Tuning a minibinder against a CheW-like protein

The target is a CheW-like domain-containing protein from Xanthomonadales: MEFHDAVLLGVSLDTVERAAEIRLAYYPSSQSRERVLGILCFRGVARLNQITDLDALQQHAGPGNISQFVTGEQPGVSHLYLVRGLIEIVANAVAFHAVPDSWQQPLRSLDVT

The starting binder has 70 residues: MKIDWNYDNLQIDKDYVQGSIIIDDEYFPFKVNLDDEDIEYILNLNVEIDDEGGVPLPIQFIKIKKKKSN

The site centres on two stretches of target strand, L8 to D14 and A46 to D53, and a helix carrying target L54, L57 and Q58. The binder's first and fifth strands pair with those stretches through backbone hydrogen bonds. All structures and binding changes here are computed by a model, not measured.

Each variant is compared with its parent, the best design so far. Target residues are labelled as such; all others are the binder's.

What happens with N6M and L43E? N6, in the first strand, hydrogen-bonds to target R23, while L43, in the fifth, pairs with target T52 and rests against target L54.

Prediction: The modelled interaction gets far weaker, and no reliable bound arrangement emerges. Placing a charge beside a hydrophobic leucine may be costly, but so may losing the asparagine's hydrogen bond.

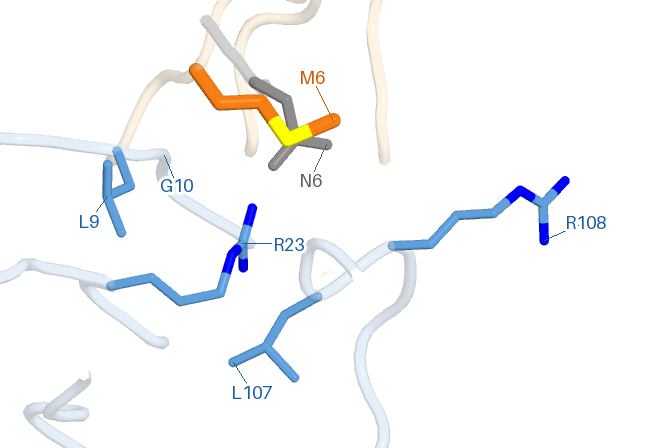
N6M overlaid on the parent's pose, with the old side chain gray, the new one orange and target residues, including L9, G10 and R23, blue. Here and below, any dashes link polar atoms that lie close in one sampled model; a bond that most other predictions lack is treated as absent in the text.

How do N46F and I49Q affect the fifth strand? N46 hydrogen-bonds to target N49, and I49 nestles among target T15, R18, V45 and A46.

Prediction: They are predicted to impair binding severely, leaving the binder's placement uncertain. A polar amide may suit the isoleucine's niche poorly, although phenylalanine also removes a hydrogen-bonding group.

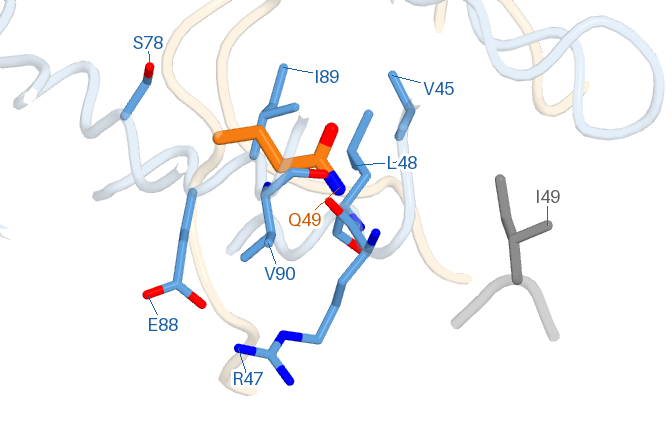
I49Q overlaid on the parent's pose, near target V45, R47 and L48.

What does L10I do in the loop after the first strand, where L10 touches target L57 and Q58?

Prediction: Modelled binding is about the same, so the parent stays. The isoleucine meets target V7 and L9 instead, apparently trading one patch for a comparable one.

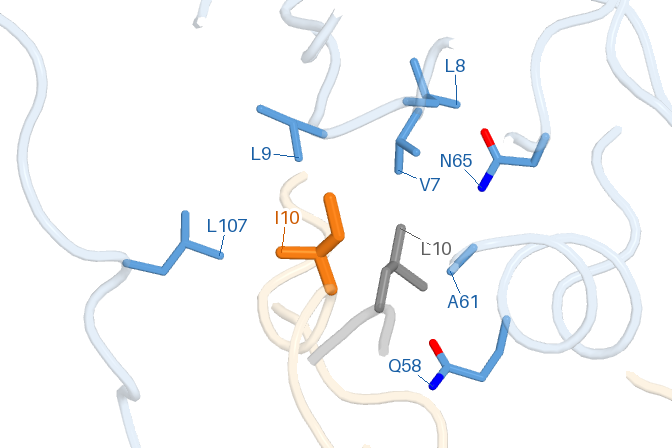
L10I with target V7, L9 and Q58.

What about I3W with N9H? I3, in the first strand, pairs with target L13, and the backbone of loop residue N9 bonds to target Q58.

Prediction: This variant is predicted to bind far more weakly, with no dependable docking geometry. Both original bonds use the backbone, so the larger rings may disturb the fit around them.

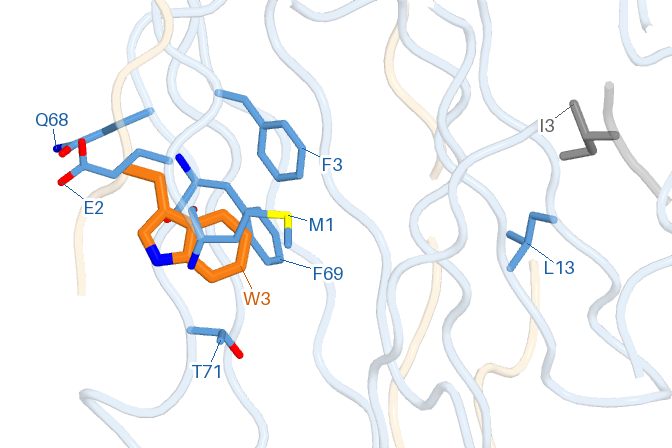
I3W overlaid on the parent's pose, near target F3, L13 and F69.

Does N46Q matter? It lengthens the amide side chain that hydrogen-bonds to target N49.

Prediction: The modelled interaction hardly changes, and the parent is kept. Glutamine only grazes target L48 and N49, suggesting that the original bond contributes little.

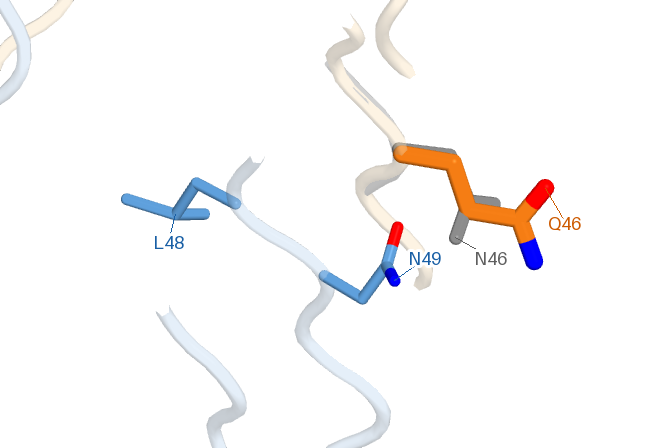
N46Q with target L48 and N49.

What follows when Y7F removes a hydroxyl? Loop residue Y7 lies against target L8 and L57 and pairs with the backbone of target L9.

Prediction: Computed binding holds level, and the substitution is not kept. Phenylalanine preserves the backbone bond and touches target L54 and L57, so the ring seems sufficient here.

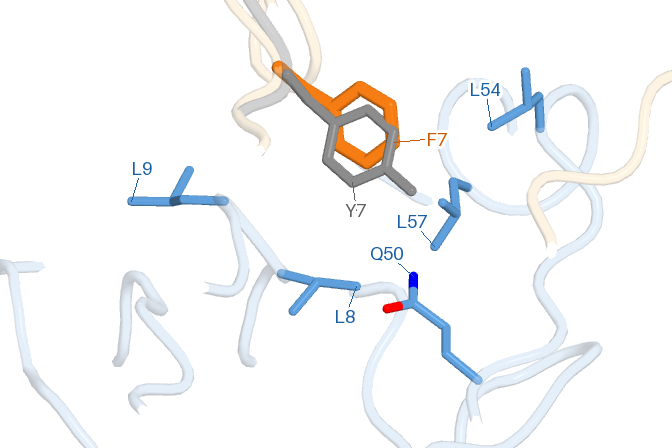
Y7F with target L8, L9, L54 and L57.

How do W5I, Y41R, N46D and S69K fare together? W5, in the first strand, pairs with target V11, and Y41, in the fifth, pairs with and leans on target L54. N46 bonds to target N49, while S69, near the chain's end, has no lasting contact.

Prediction: The set is predicted to impair binding greatly, and the complex cannot be placed with confidence. Arginine beside target L54 is one plausible cause, but no substitution is isolated.

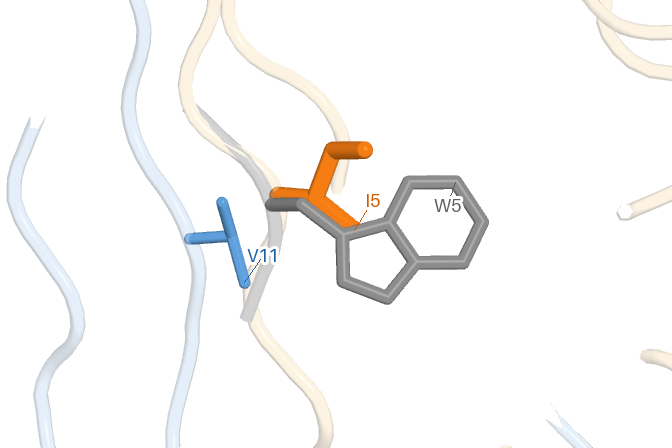
W5I with target V11.

What comes of K2N and I49H? K2, in the first strand, lies against target D14, and I49 fills the niche by target V45 and A46.

Prediction: The modelled interaction becomes much weaker, without a trustworthy bound structure. This again hints that position 49 dislikes polar side chains, though both such variants carry a second substitution.

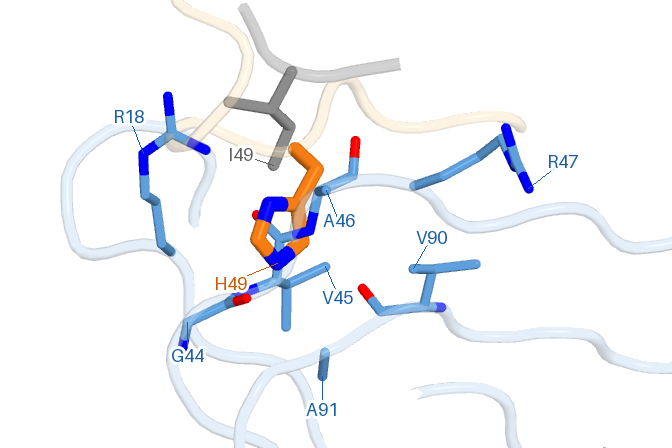
I49H overlaid on the parent's pose, near target R18, V45 and A46.

What does W5L do alone? W5 uses its backbone to bond to target V11 and R23.

Prediction: The variant is predicted to bind more tightly and becomes the parent. Leucine keeps both bonds, and elsewhere E48 gains a salt bridge to target R47. A smaller side chain may let the strands settle better, though the local contacts do not explain the gain.

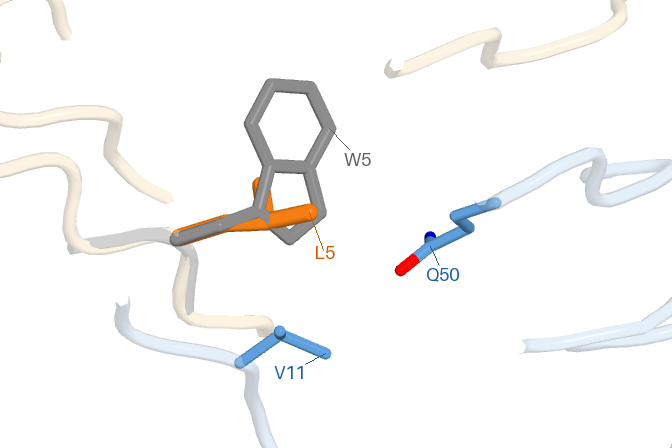
W5L with target V11 and Q50.

How does the fifth strand respond to I42F, where I42 sits against target I51 and D53?

Prediction: The modelled interaction gets weaker. The ring adds target T52 to its neighbours, but L5 loses its bond to target R23 and L10 leaves target L57 and A61. The extra bulk may shift the binder.

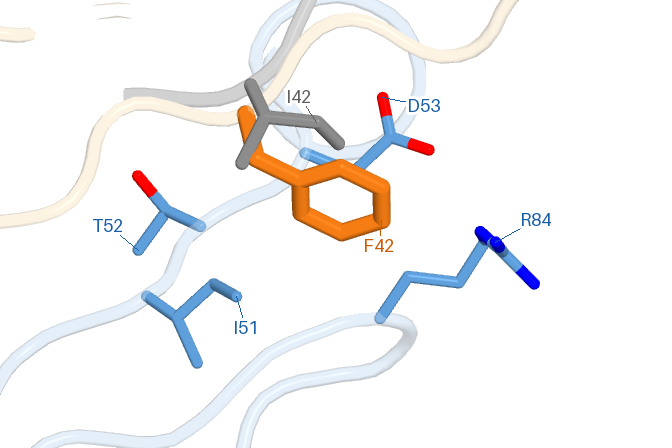
I42F with target I51, T52 and D53.

What if D4S accompanies I42F? D4, in the first strand, touches target S12 and forms a salt bridge with target R23; I42 contacts target I51 and D53.

Prediction: This pair is also predicted to bind more weakly than the parent. Serine gives up the bridge and only brushes target V11 and S12. The losses seen with I42F alone recur, pointing to the phenylalanine.

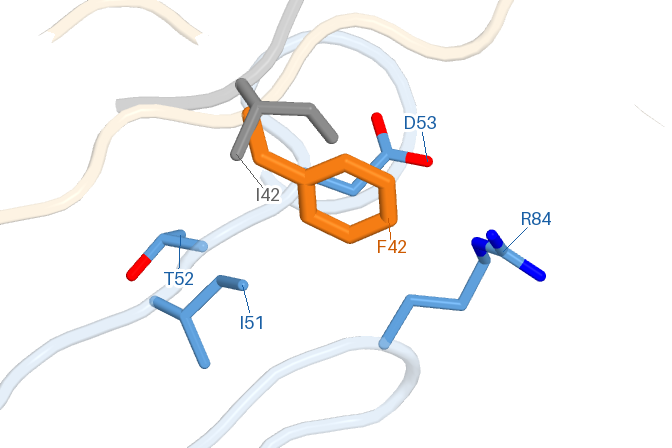
I42F in the paired variant, with target I51, T52, D53 and R84.

What happens when D4W and E40W replace two acids? D4 bridges to target R23, while E40, in the fifth strand, bridges to target R84 but sits near the like charge of target D53.

Prediction: The substitutions are predicted to impair binding. W4 spreads over target G10, V11, S12 and R23, whereas W40 scarcely reaches target D55 and R84. The new packing probably fails to repay the lost salt bridges and the hydrogen bonds from L5 and N6 to target R23.

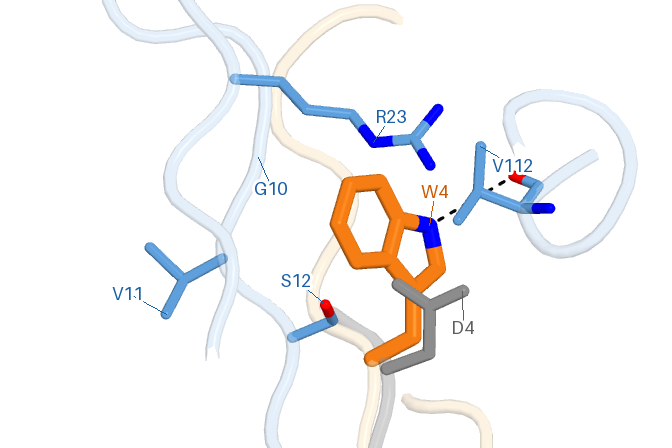
D4W with target G10, V11, S12 and R23.

How do L10Y, E40A, L43F and I49V combine? L10 touches target L57, Q58 and A61; E40 lies by target D53 and R84; L43 meets target Q50 and L54; and I49 occupies its niche beside target A46.

Prediction: Modelled binding weakens. F43 and V49 retain their predecessors' contacts, but Y10 disengages, A40 makes little contact, and D4 loses its bridge to target R23. Those losses may explain the result, though blame cannot be assigned to one substitution.

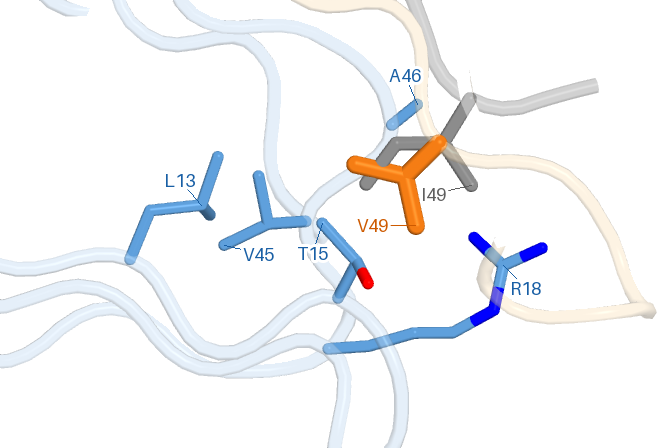
I49V with target T15, R18, V45 and A46.

What of Y7F, L10V, Q11N and V17I? Y7 hydrogen-bonds to target Q50 and, like L10, touches target L57. Q11, in the second strand, skims target Q58, and V17, in the third, meets target L54 and Q58.

Prediction: Little changes in predicted binding, so the parent stands. V10 moves to target V7, N11 makes a backbone bond to target Q58, and F7 and I17 both cover target L54 and L57. Conservative swaps seem tolerable around this helix.

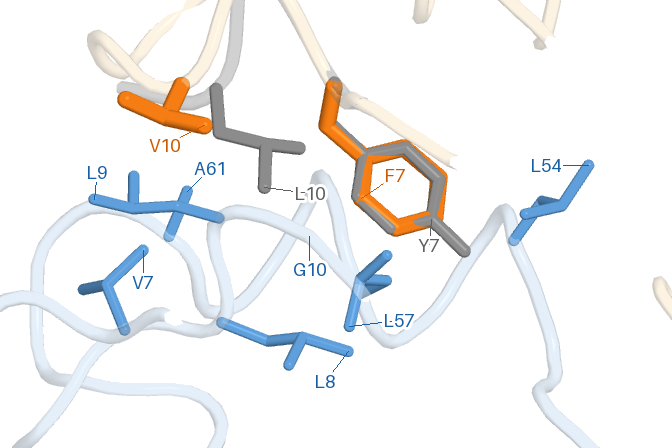
Y7F and L10V with target V7, L8, L54 and L57.

Does N44Q make a difference in the fifth strand, where N44 only grazes target Q50 and I51?

Prediction: The modelled interaction is essentially unchanged, and the parent remains. The longer amide makes the same marginal contact, which probably explains the indifference.

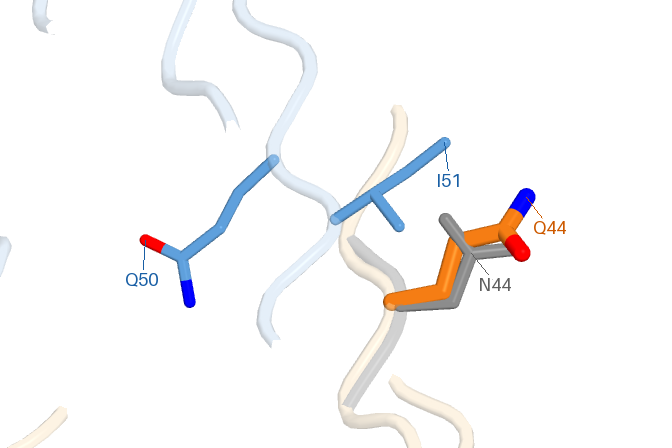
N44Q with target Q50 and I51.

What does Y41F do? Y41 both pairs with the backbone of target L54 and packs against that residue.

Prediction: It is predicted to bind far more weakly. Phenylalanine keeps both contacts, so they do not explain the drop. Farther away, L5 and N6 lose their bonds to target R23, suggesting that the hydroxyl may help maintain the binder's shape or orientation.

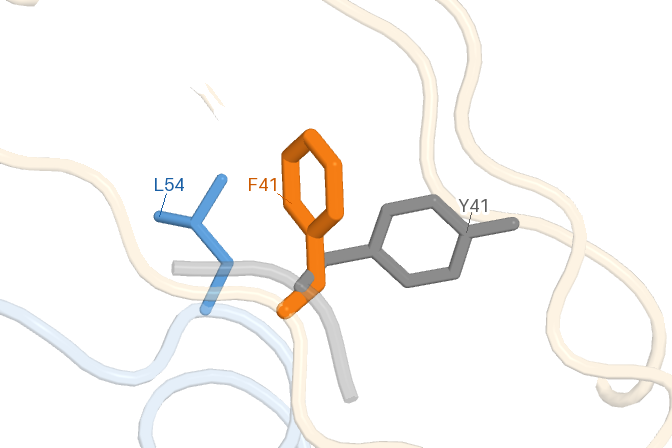
Y41F with target L54.

How does E40Q fare alongside N44Q? E40 sits by target D53 and R84, and N44 at the edge of target Q50 and I51.

Prediction: Computed binding stays about level, and the parent is retained. Q40 hydrogen-bonds to target D53, while Q44 remains peripheral. Relief of charge repulsion may offset the lost bridge to target R84.

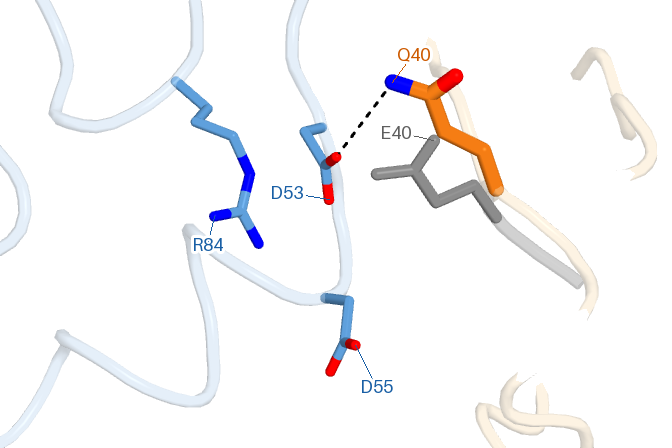
E40Q with target D53, D55 and R84.

What if D4S and P58N join E40Q and N44Q? D4 and E40 bridge to target R23 and R84 respectively, N44 skims target Q50, and P58, in the sixth strand, has no persistent target contact.

Prediction: The combination is predicted to improve binding, and all four pass into the new parent. S4 lightly touches target V11 and S12, Q40 bonds to target D53, and N58 stays off the interface. Since the two glutamines were neutral together, D4S, P58N or their interplay with the rest probably matters; the contacts do not show how.

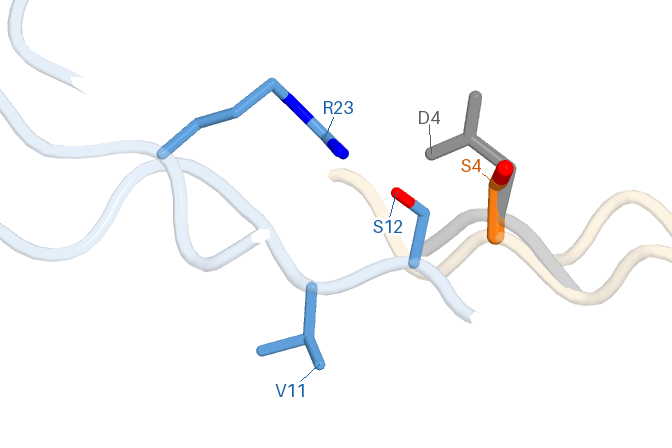
D4S with target V11, S12 and R23.

What do N33D and P56S do? They lie in the fourth and sixth strands, where neither original residue steadily touches the target.

Prediction: The modelled interaction gets stronger, and both are kept. Neither new residue engages the target, but Y7 gains packing against target G10 and V11 and D8 pairs with target L9, while N9 and L10 release the target helix. An indirect adjustment of the fold may extend the strand pairing.

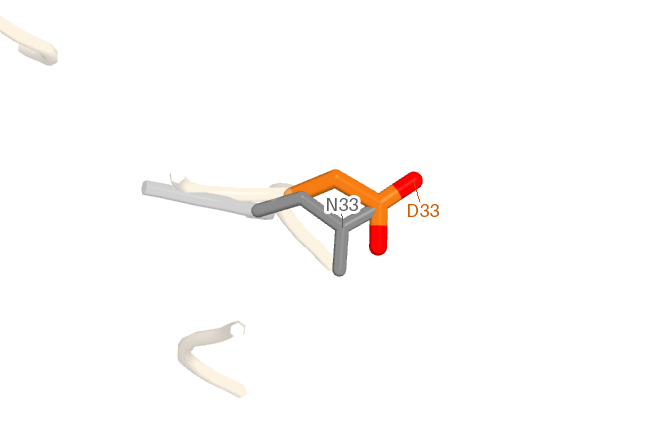
N33D, with the parent overlaid on the new pose and no target residue near enough to draw.

This last variant is the best overall and is predicted to bind far more tightly than the start. It carries D4S, W5L, N33D, E40Q, N44Q, P56S and P58N: MKISLNYDNLQIDKDYVQGSIIIDDEYFPFKVDLDDEDIQYILQLNVEIDDEGGVSLNIQFIKIKKKKSN

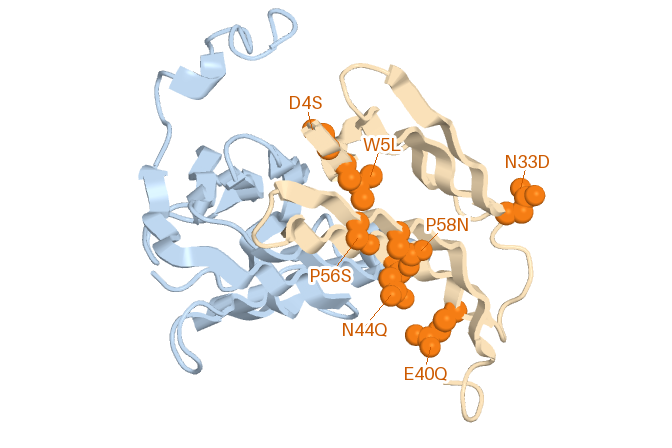
The final complex, with the target pale blue, the binder pale orange and side chains that differ from the start as orange spheres.

The predictions favor a binder that preserves two runs of backbone pairing: positions 1, 3, 5, 7 and 8 along target L9 to T15, and the odd positions from 41 to 49 along target A46 to L54. They prefer leucine to tryptophan at 5, tyrosine to phenylalanine at 41, and isoleucine to phenylalanine at 42, while either tyrosine or phenylalanine serves at 7. Hydrophobic residues at 43 and 49 appear favored, though that evidence comes from combined substitutions. Polar contacts in the best design link N6 and D8 to target R23, Q40 to target D53, and E48 to target R47.

Conservative changes at 10, 44 and 46 are tolerated, and positions away from the interface deserve attention, since both variants that replace a sixth-strand proline improve predicted binding. The clearest things to avoid are removing the hydroxyl at 41 and adding a ring at 42. Less certainly, the predictions disfavor charges at 41 or 43 beside target L54, polar residues at 49, and tryptophan at 3, 4 or 40.